The starting design is a 67-residue minibinder that lays a β-sheet and a helix against a largely helical patch of its target, an endodeoxyribonuclease from Enterobacteriaceae. All structures and outcomes here come from computational prediction of the interface, not from measurement.

Target sequence: MNPKITWRLIPNSKHYYVSENGDVYNDKTKQYIATKNPSNGYKKVSINGKSLYVHVLVCTLFNGAKPIGGRYTVDHIDRDKMNNKAKNLRWVTQKVNNSNRKHKGTRTQKLTLKQWLMIVGEYLKGQLSQYAITKWFLNQTGINICPQNIGKLFKGTTYSKWYTTYLTNKQRQRIQSLTIQRKP

Starting binder sequence: MKLLSISFSFRRSDDGATLTITFTFKDGDRVFTESLDFYFFIEDEEDEEEALEPFKKIVEAFLKEYQ

Backbone model:
């Protein structure tokens, strides 16, 4: 057990400790416990036949218990689900967590209206290609949009209700014109 | 976090306009702002009138979301 970092006993486990860095240690066997990476991307450990999320354990024990009076979840500040250091974890409401979600590994991740308007509004200025818009958006929000999805967005194939509701015909025509002008 | 105010400004240029949406939030004792810019391409008065309905819908959507 690394003495240079803080360890805390996992409640009701007798022998299992978690570090501020997300390591799990069995003090009875003197062994680190291997973490698993299920398809949702969050690290898990098996302790006494129970499957527990590492980020929840670390956040609960080092940053305080889940707040009362709302729907709270643990958020990865740098948006890397593998980084379970206590300093990278925080309790957030469902609203903050949705706006800060990383798109990686999620087939159904959807933009908020604010995010969609940011993308469309910046593209309408006529200065950035579709690819450059994805780089700009990643820099602004930490959200990656693949080339296929950005193309569908500007065609109005995705978010079609917003495309008709929140844009003028001239804006839609300009988006199509800018797409033609920005030959790779 | 509580929304204290939302403001909208619409600024014309030669061939367009920018809608700026400014949100003012209170989180405990702290007050802070965020803003979003949205560009309209406007060549004539018909384009300007056509922008009013999307503008209204954007305002309604954000007021609904932050109530």
């Amino acid at each position: 057990m690394n003495p240079k970092i803080t360890w805390r006993l996992i409640p009701n486990s007798k022998h299992y400790y978690v570090s501020e860095n997300g390591d799990v240690y069995n003090d009875k066997t003197k062994q680190y416990i291997a973490t698993k990476n299920p398809s949702n991307g969050y690290k898990k450990v098996s302790i006494n036949g129970k499957s527990l999320y590492v980020h929840v354990l670390v956040c609960t024990l080092f940053n305080g218990a889940k707040p009362i009076g709302g729907r709270y979840t643990v958020d990865h500040i740098d948006r890397d689900k593998m980084n379970n250091k206590a300093k990278n974890l925080r309790w957030v409401t469902q609203k903050v967590n949705n706006s800060n979600r990383k798109h990686k590994g999620t087939r159904t991740q959807k933009l908020t209206l604010k995010q969609w308007l940011m993308i469309v509004g910046e593209y309408l200025k006529g200065q950035l290609s579709q690819y450059a818009i994805t780089k700009w958006f990643l820099n602004q929000t930490g959200i990656n949009i693949c080339p296929q999805n950005i193309g569908k967005l500007f065609k109005g194939t995705t978010y079609s209700k917003w495309y008709t509701t929140y844009l003028t015909n001239k804006q839609r025509q300009r988006i199509q014109s800018l797409t033609i002008q920005r030959k790779p | 976090m509580k929304l204290l105010s939302i403001s909208f400004s619409f600024r014309r240029s030669d061939d367009g306009a920018t809608l700026t949406i400014t949100f003012t939030f209170k989180d405990g004792d702290r007050v802070f702002t965020e803003s979003l810019d949205f560009y309209f391409f406007i060549e004539d008065e018909e384009d300007e009138e056509e922008a009013l309905e999307p503008f209204k819908k954007i305002v309604e959507a954000f007021l609904k979301e932050y109530q």

On the binder's third strand, Leu36 and Phe38 cover a hydrophobic surface around target Leu117, Glu34 forms a salt bridge with target Lys114, and Tyr39 makes a hydrogen bond through its backbone to target Gln171. The binder's Glu43 and Asp47 pair with target Lys170. Its helix then runs past target Tyr166 and brings Phe62 up to target Leu113, Lys114 and Leu117.

Each design below edits the running best, which at first is the starting design. Edits always refer to binder residues.

## Design 1: Thr18Ser

Thr18, on the second strand, has no lasting contact with the target. Replacing it with serine is predicted to hurt binding, so threonine stays.

Ser18 makes no lasting contact either, yet the binder's Tyr39 loses its hydrogen bond to target Gln171, Phe40 leaves target Thr168, and Ala61 leaves target Tyr166. Threonine's branched side chain favors β-strands, so serine may support the sheet less well and affect the interface indirectly.

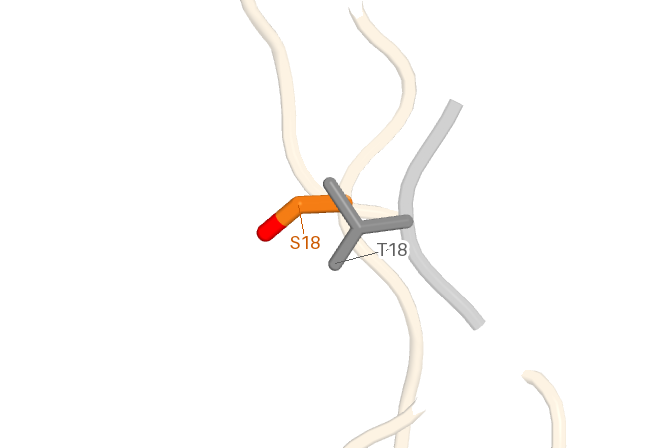
Thr18Ser is shown with the old side chain in gray and the new one in orange; target residues would be blue, but none is near enough to draw. Dashes in these pictures mark polar contacts in a single prediction; only those that persist from model to model count as bonds in the text.

## Design 2: Glu50Ala/Ala51Gln

In the helix, Glu50 rests against target Thr168 and forms hydrogen bonds with target Asn169, including its backbone. Ala51 only grazes Thr168. After both edits, the binder is expected to lose affinity relative to the running best, and neither is kept.

Ala50 holds no steady contact, and Gln51 adds nothing to what alanine did. The binder's Asp47 also loses its salt bridge to target Lys170, and Phe40 comes off Thr168. The missing hydrogen bonds could matter, as could the extra bulk at 51; this pair cannot separate the two.

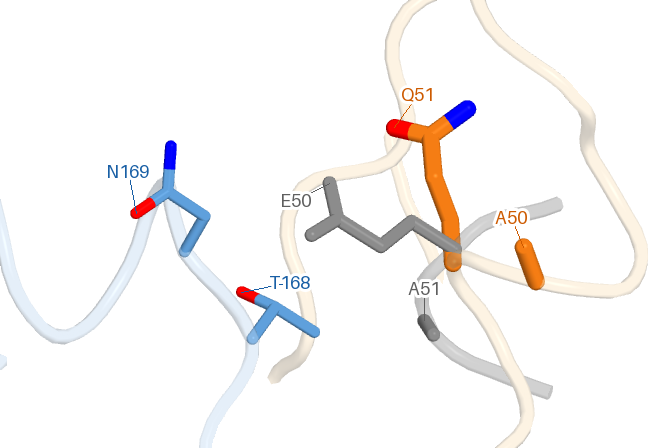
Glu50Ala/Ala51Gln is shown beside target Thr168 and Asn169.

## Design 3: Pro54Ala/Phe62Tyr

Both positions lie in the helix, Pro54 against target Tyr166 and Leu167, and Phe62 against target Leu113, Lys114 and Leu117. This variant is predicted to perform better than the running best, and it takes over with both edits.

Ala54 touches only Tyr166. Tyr62 gives up Leu117, keeps its other partners and adds a hydrogen bond to the backbone of Lys114. Elsewhere, the binder's Phe38, Glu43 and Glu50 settle against target Gln171, Lys170 and Asn169, respectively. Removing proline restores a backbone NH and may regularize the helix, but either edit could account for the gain.

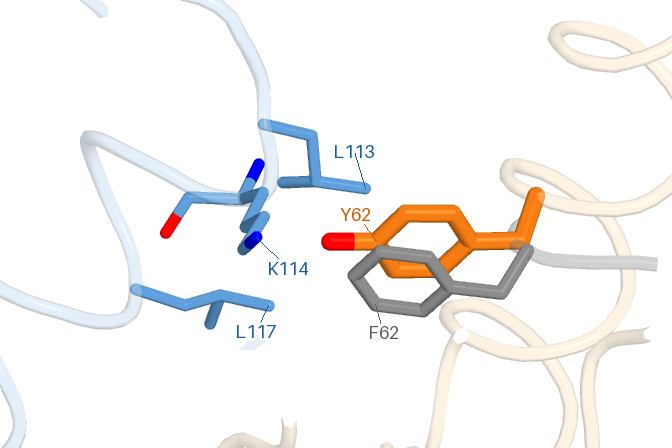
Phe62Tyr is shown with target Leu113, Lys114 and Leu117.

## Design 4: Glu43Asp

Glu43, in the loop before the helix, lies against target Lys170 and forms a salt bridge with it. The aspartate variant brings no predicted gain or loss, so the running best stands.

Asp43 keeps both interactions. A loop and a long, flexible lysine can probably accommodate an acid that is one carbon shorter.

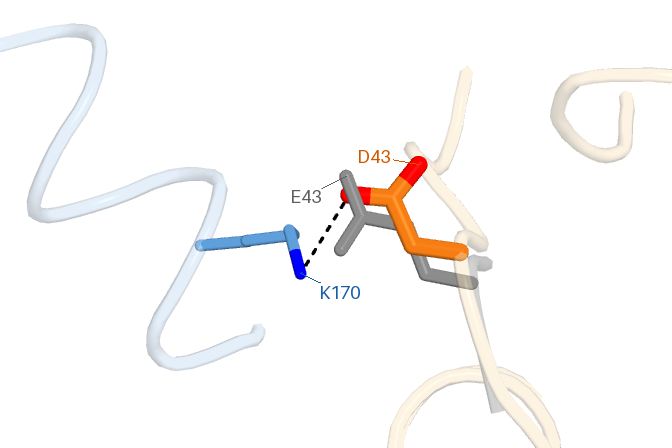
Glu43Asp is shown next to target Lys170.

## Design 5: Tyr62Leu

Tyr62 contacts target Leu113 and Lys114 and makes a hydrogen bond to the latter's backbone. Carrying leucine instead, the binder forms a modelled interaction far stronger than that of the running best. Leu62 is carried forward.

Leu62 itself touches only Leu113. The binder's Phe25 now reaches Lys114, while Phe38 loses target Gln171. A smaller hydrophobic side chain that suits a helix may let the neighboring surfaces fit together better. Notice that a design can give up a hydrogen bond and still improve.

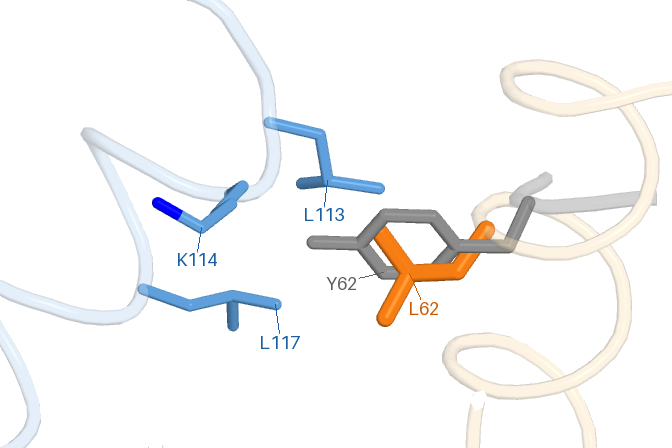
Tyr62Leu is shown among target Leu113, Lys114 and Leu117.

## Design 6: Ala54Thr

In the current running best, Ala54 just brushes target Thr165 and Tyr166. Threonine here likely ties on predicted binding, and alanine stays.

Thr54 fills in against target Tyr166 and Leu167, and the binder's Leu62 reaches target Leu117, but Lys57 loses Thr165. The added packing may be offset by that loss or by threonine's poorer fit to helical geometry.

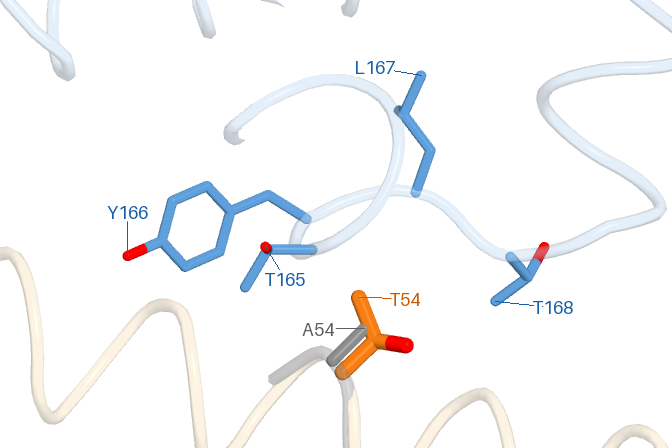
Ala54Thr is shown with target Thr165, Tyr166, Leu167 and Thr168.

## Design 7: Ala51Phe

Ala51 sits in the helix with only a glancing contact to target Thr168. Phenylalanine here hurts computed binding and is not kept.

Despite its size, Phe51 still only skims Thr168. The binder's Glu50 gains a hydrogen bond to target Asn169 and Leu62 reaches target Leu117, while Glu43 stops packing against target Lys170. These shifts do not clearly explain the loss, though the ring apparently finds no pocket to fill.

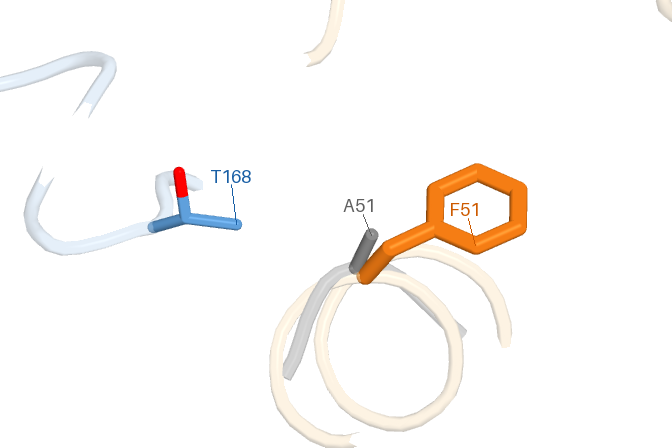
Ala51Phe is shown near target Thr168.

## Design 8: Glu50Arg/Leu62Asn

Glu50 lies against target Thr168 and Asn169 and forms a hydrogen bond with the Asn169 backbone. Further along the helix, Leu62 touches target Leu113. After these edits, the binder shows a large predicted loss in affinity, and both are discarded.

The variant cannot be placed on the target with confidence, so its contacts are unknown. Arginine reverses a charge near target Lys170 and Arg172, and asparagine puts a polar group on a hydrophobic surface. Either could be costly.

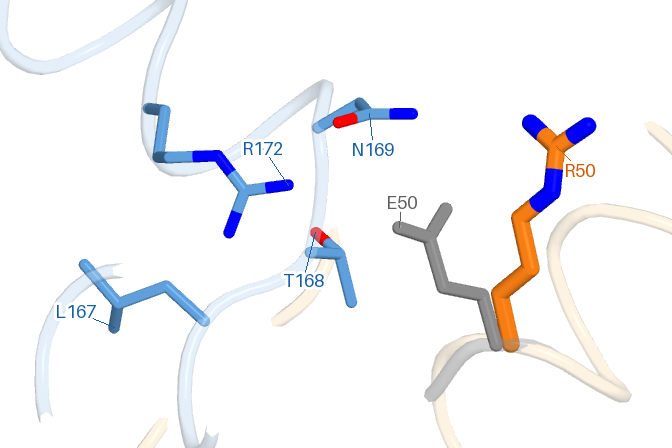
Glu50Arg is shown with target Leu167, Thr168, Asn169 and Arg172, the variant being overlaid on the earlier design's pose.

## Design 9: Phe23Met

Phe23, on the second strand, presses against target Lys114. The methionine variant is predicted to perform worse than the running best, so phenylalanine stays.

Met23 still touches Lys114, and the binder's Phe38 even gains target Leu124, so the contacts alone do not explain the result. A flat, rigid ring may support the lysine's side chain, or the binder's own core, better than flexible methionine does.

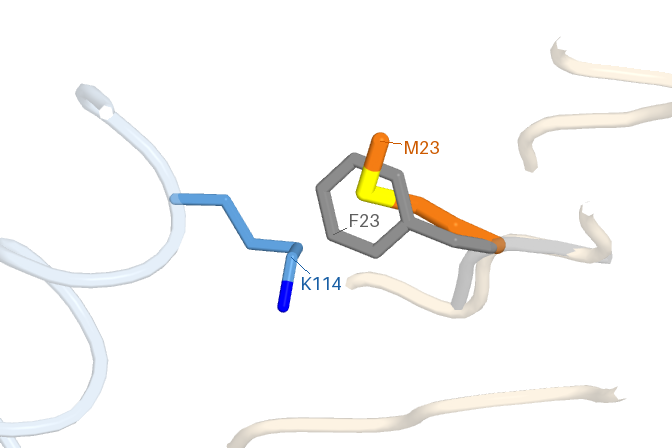
Phe23Met is shown beside target Lys114, with the old binder overlaid on the new pose.

## Design 10: Lys57Asn

Lys57 extends from the helix over target Thr165 and Tyr166. The asparagine variant offers neither gain nor loss in predicted binding and is not adopted.

Asn57 keeps both contacts and adds a hydrogen bond to the Thr165 backbone. Such a bond may do little more than replace one that water already supplies.

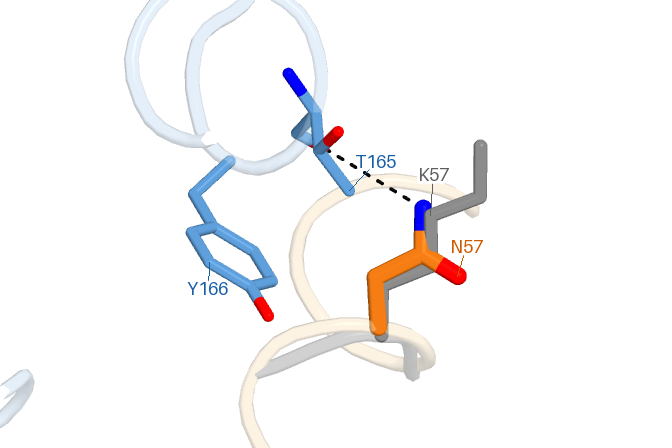
Lys57Asn is shown with target Thr165 and Tyr166.

## Design 11: Asp47Pro/Ala51Pro

Early in the helix, Asp47 lies against target Lys170 and forms a salt bridge with it. One turn later, Ala51 grazes target Thr168. Carrying both prolines, the binder forms a far weaker modelled interaction than the running best, which stands.

Pro47 has no lasting contact, and Pro51 remains marginal. The binder's Glu46 takes up a salt bridge with Lys170, but Phe41 loses target Lys170 and Gln171, and Phe25 loses target Lys114. Losses this widespread suggest that the prolines distort the helix and shift the binder, although neither can be blamed alone.

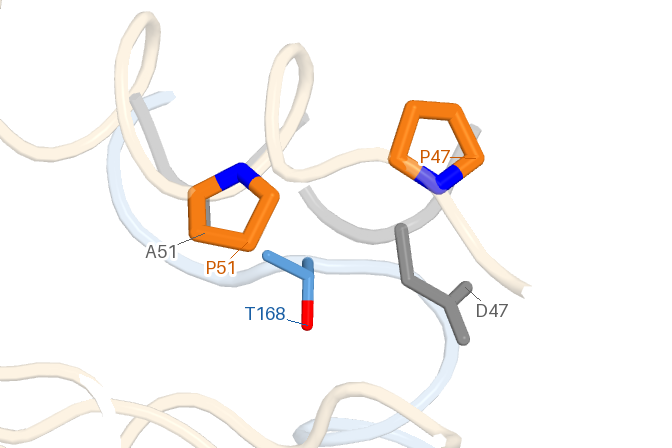
Asp47Pro/Ala51Pro is shown near target Thr168, with the old binder overlaid on the new pose.

## Design 12: Ala61Gly

Ala61, late in the helix, rests its methyl group on target Tyr166. Against the running best, glycine likely wins on predicted binding, and this design becomes the new running best.

Gly61 makes only faint contact with target Leu113 and Tyr166, but its neighbors do more. The binder's Leu62 adds target Lys114 and Leu117, and Glu65 reaches target Thr112. Glycine usually destabilizes a helix, yet here removing the methyl may let the end of the helix settle closer to the target.

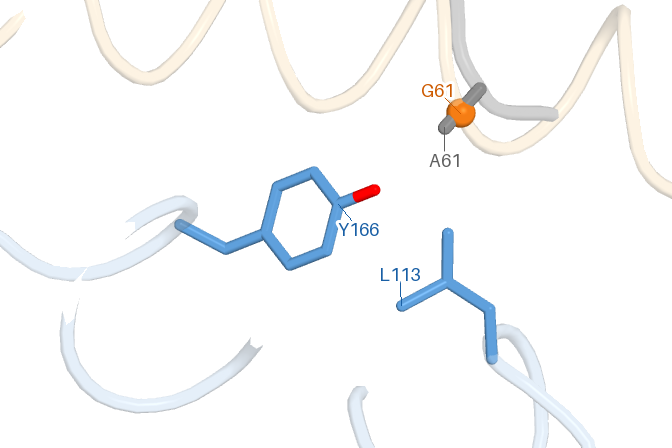
Ala61Gly is shown with target Leu113 and Tyr166.

## Design 13: Asp37Asn/Lys57Asn

Asp37, on the third strand, just brushes target Gly121, while Lys57 in the helix covers target Thr165 and Tyr166. The pair of edits is predicted neither to help nor to hurt binding, and is not carried forward.

Asn37 is as peripheral as the aspartate was. Asn57 again keeps its contacts and bonds to the Thr165 backbone. Since Lys57Asn alone also tied, the simplest reading is that both edits are neutral.

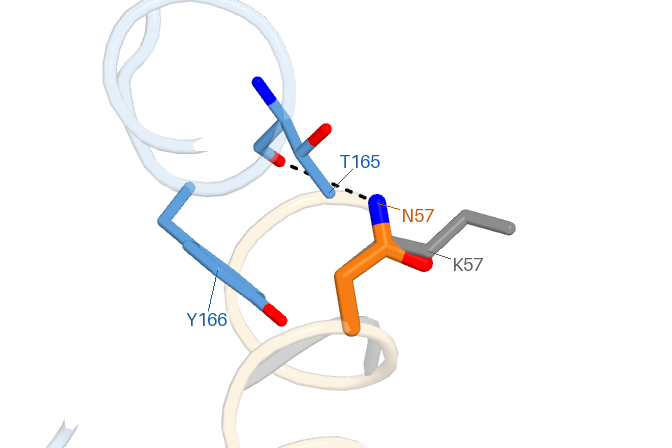
Lys57Asn is shown against target Thr165 and Tyr166.

## Design 14: Glu50Arg

Glu50 in the helix still contacts target Thr168 and Asn169, with a hydrogen bond to the Asn169 backbone. With arginine there, the binder is expected to show about the same affinity as the running best, and glutamate stays.

Arg50 retains only a light touch on Thr168, so glutamate's interactions appear dispensable. This points to Leu62Asn as the likelier cause of the loss in design 8, and casts suspicion on Ala51Gln in design 2. Both inferences are tentative, because the rest of the binder has changed since then.

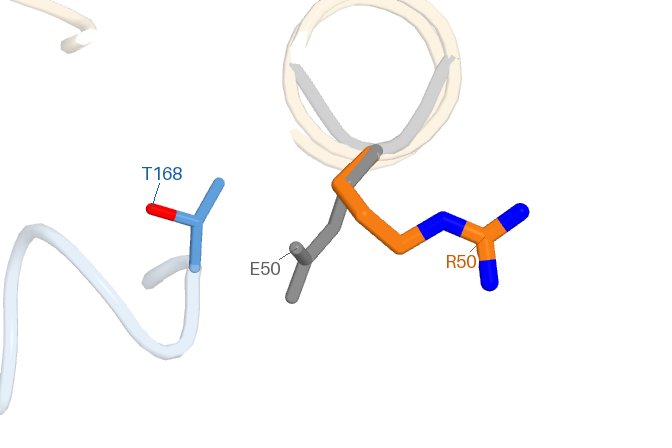
Glu50Arg is shown near target Thr168, with the old binder overlaid on the new pose.

## Design 15: Glu43Gln

The loop residue Glu43 both packs against target Lys170 and pairs with its charge. The glutamine variant performs on par with the running best in the prediction and is not adopted.

Gln43 keeps the packing without the salt bridge, and the binder's Tyr66 picks up target Lys114. The charge at 43 seems optional, perhaps because the binder's Asp47 also pairs with Lys170.

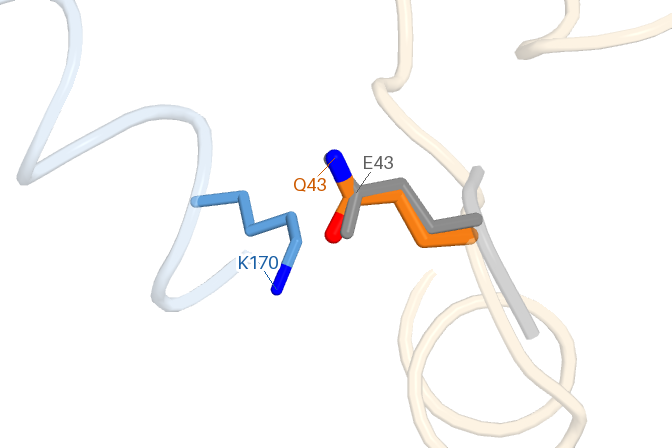
Glu43Gln is shown beside target Lys170.

## Design 16: Val31Ile

Val31, on the third strand, makes no sustained contact with the target. The isoleucine variant yields no predicted gain and no loss, so valine stays.

Ile31 also stays clear of the target. Both side chains are β-branched and hydrophobic, so the strand probably changes little.

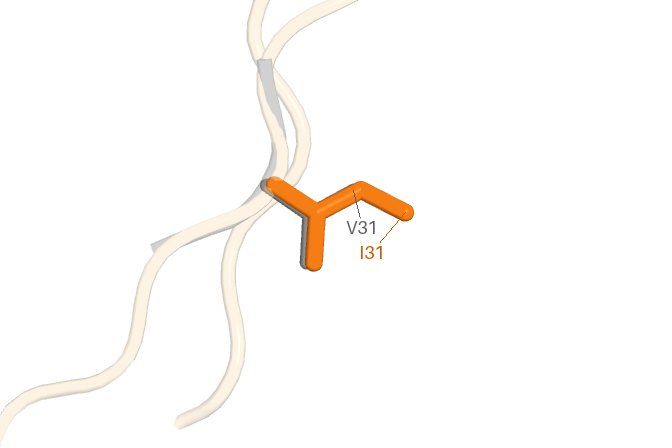
Val31Ile is shown with the old binder overlaid on the new pose and no target residue near enough to draw.

## What the target wants

The overall best is design 12, which differs from the start by Pro54Ala/Ala61Gly/Phe62Leu. It is predicted to bind far better than the starting design, and its interface is modelled with confidence.

Final binder sequence: MKLLSISFSFRRSDDGATLTITFTFKDGDRVFTESLDFYFFIEDEEDEEEALEAFKKIVEGLLKEYQ

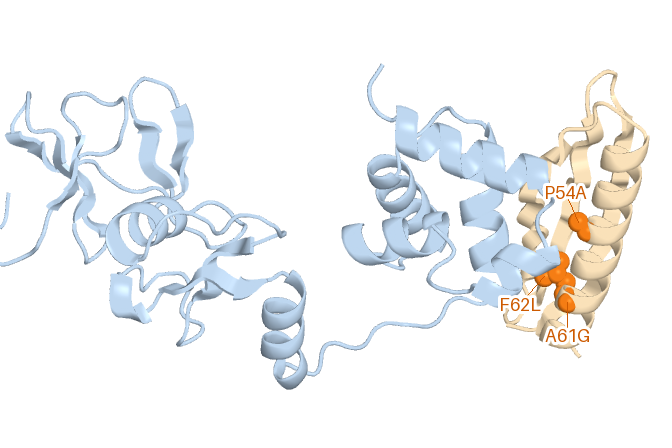
The final complex is shown with the target in pale blue, the binder in pale orange and the side chains that differ from the start as orange spheres.

The predictions favor hydrophobic cover for the target surface around Leu113, Leu117 and Tyr166, supplied by the binder's Leu36, Phe38, Ile58 and Leu62. The binder's Phe23 and Phe25 flank target Lys114 while Glu34 meets its charge, and Glu65 forms hydrogen bonds with the backbone of target Leu113 and Lys114. At the other end, the binder's Tyr39 backbone, Phe40 and Phe41 engage target Gln171 and its neighbors, and Asp47 pairs with target Lys170. Many of these positions were never edited, so their roles rest on modelled contacts alone.

The clearest predicted preferences in the binder are leucine over tyrosine at 62, glycine over alanine at 61, phenylalanine over methionine at 23 and threonine over serine at 18. Small side chains suit 51 and 54, while 43, 50 and 57 tolerate the polar replacements tried singly. The predictions argue against bulk at 51, paired prolines at 47 and 51, and probably asparagine at 62. Overall, they favor a close hydrophobic fit at the far end of the helix over additional hydrogen bonds.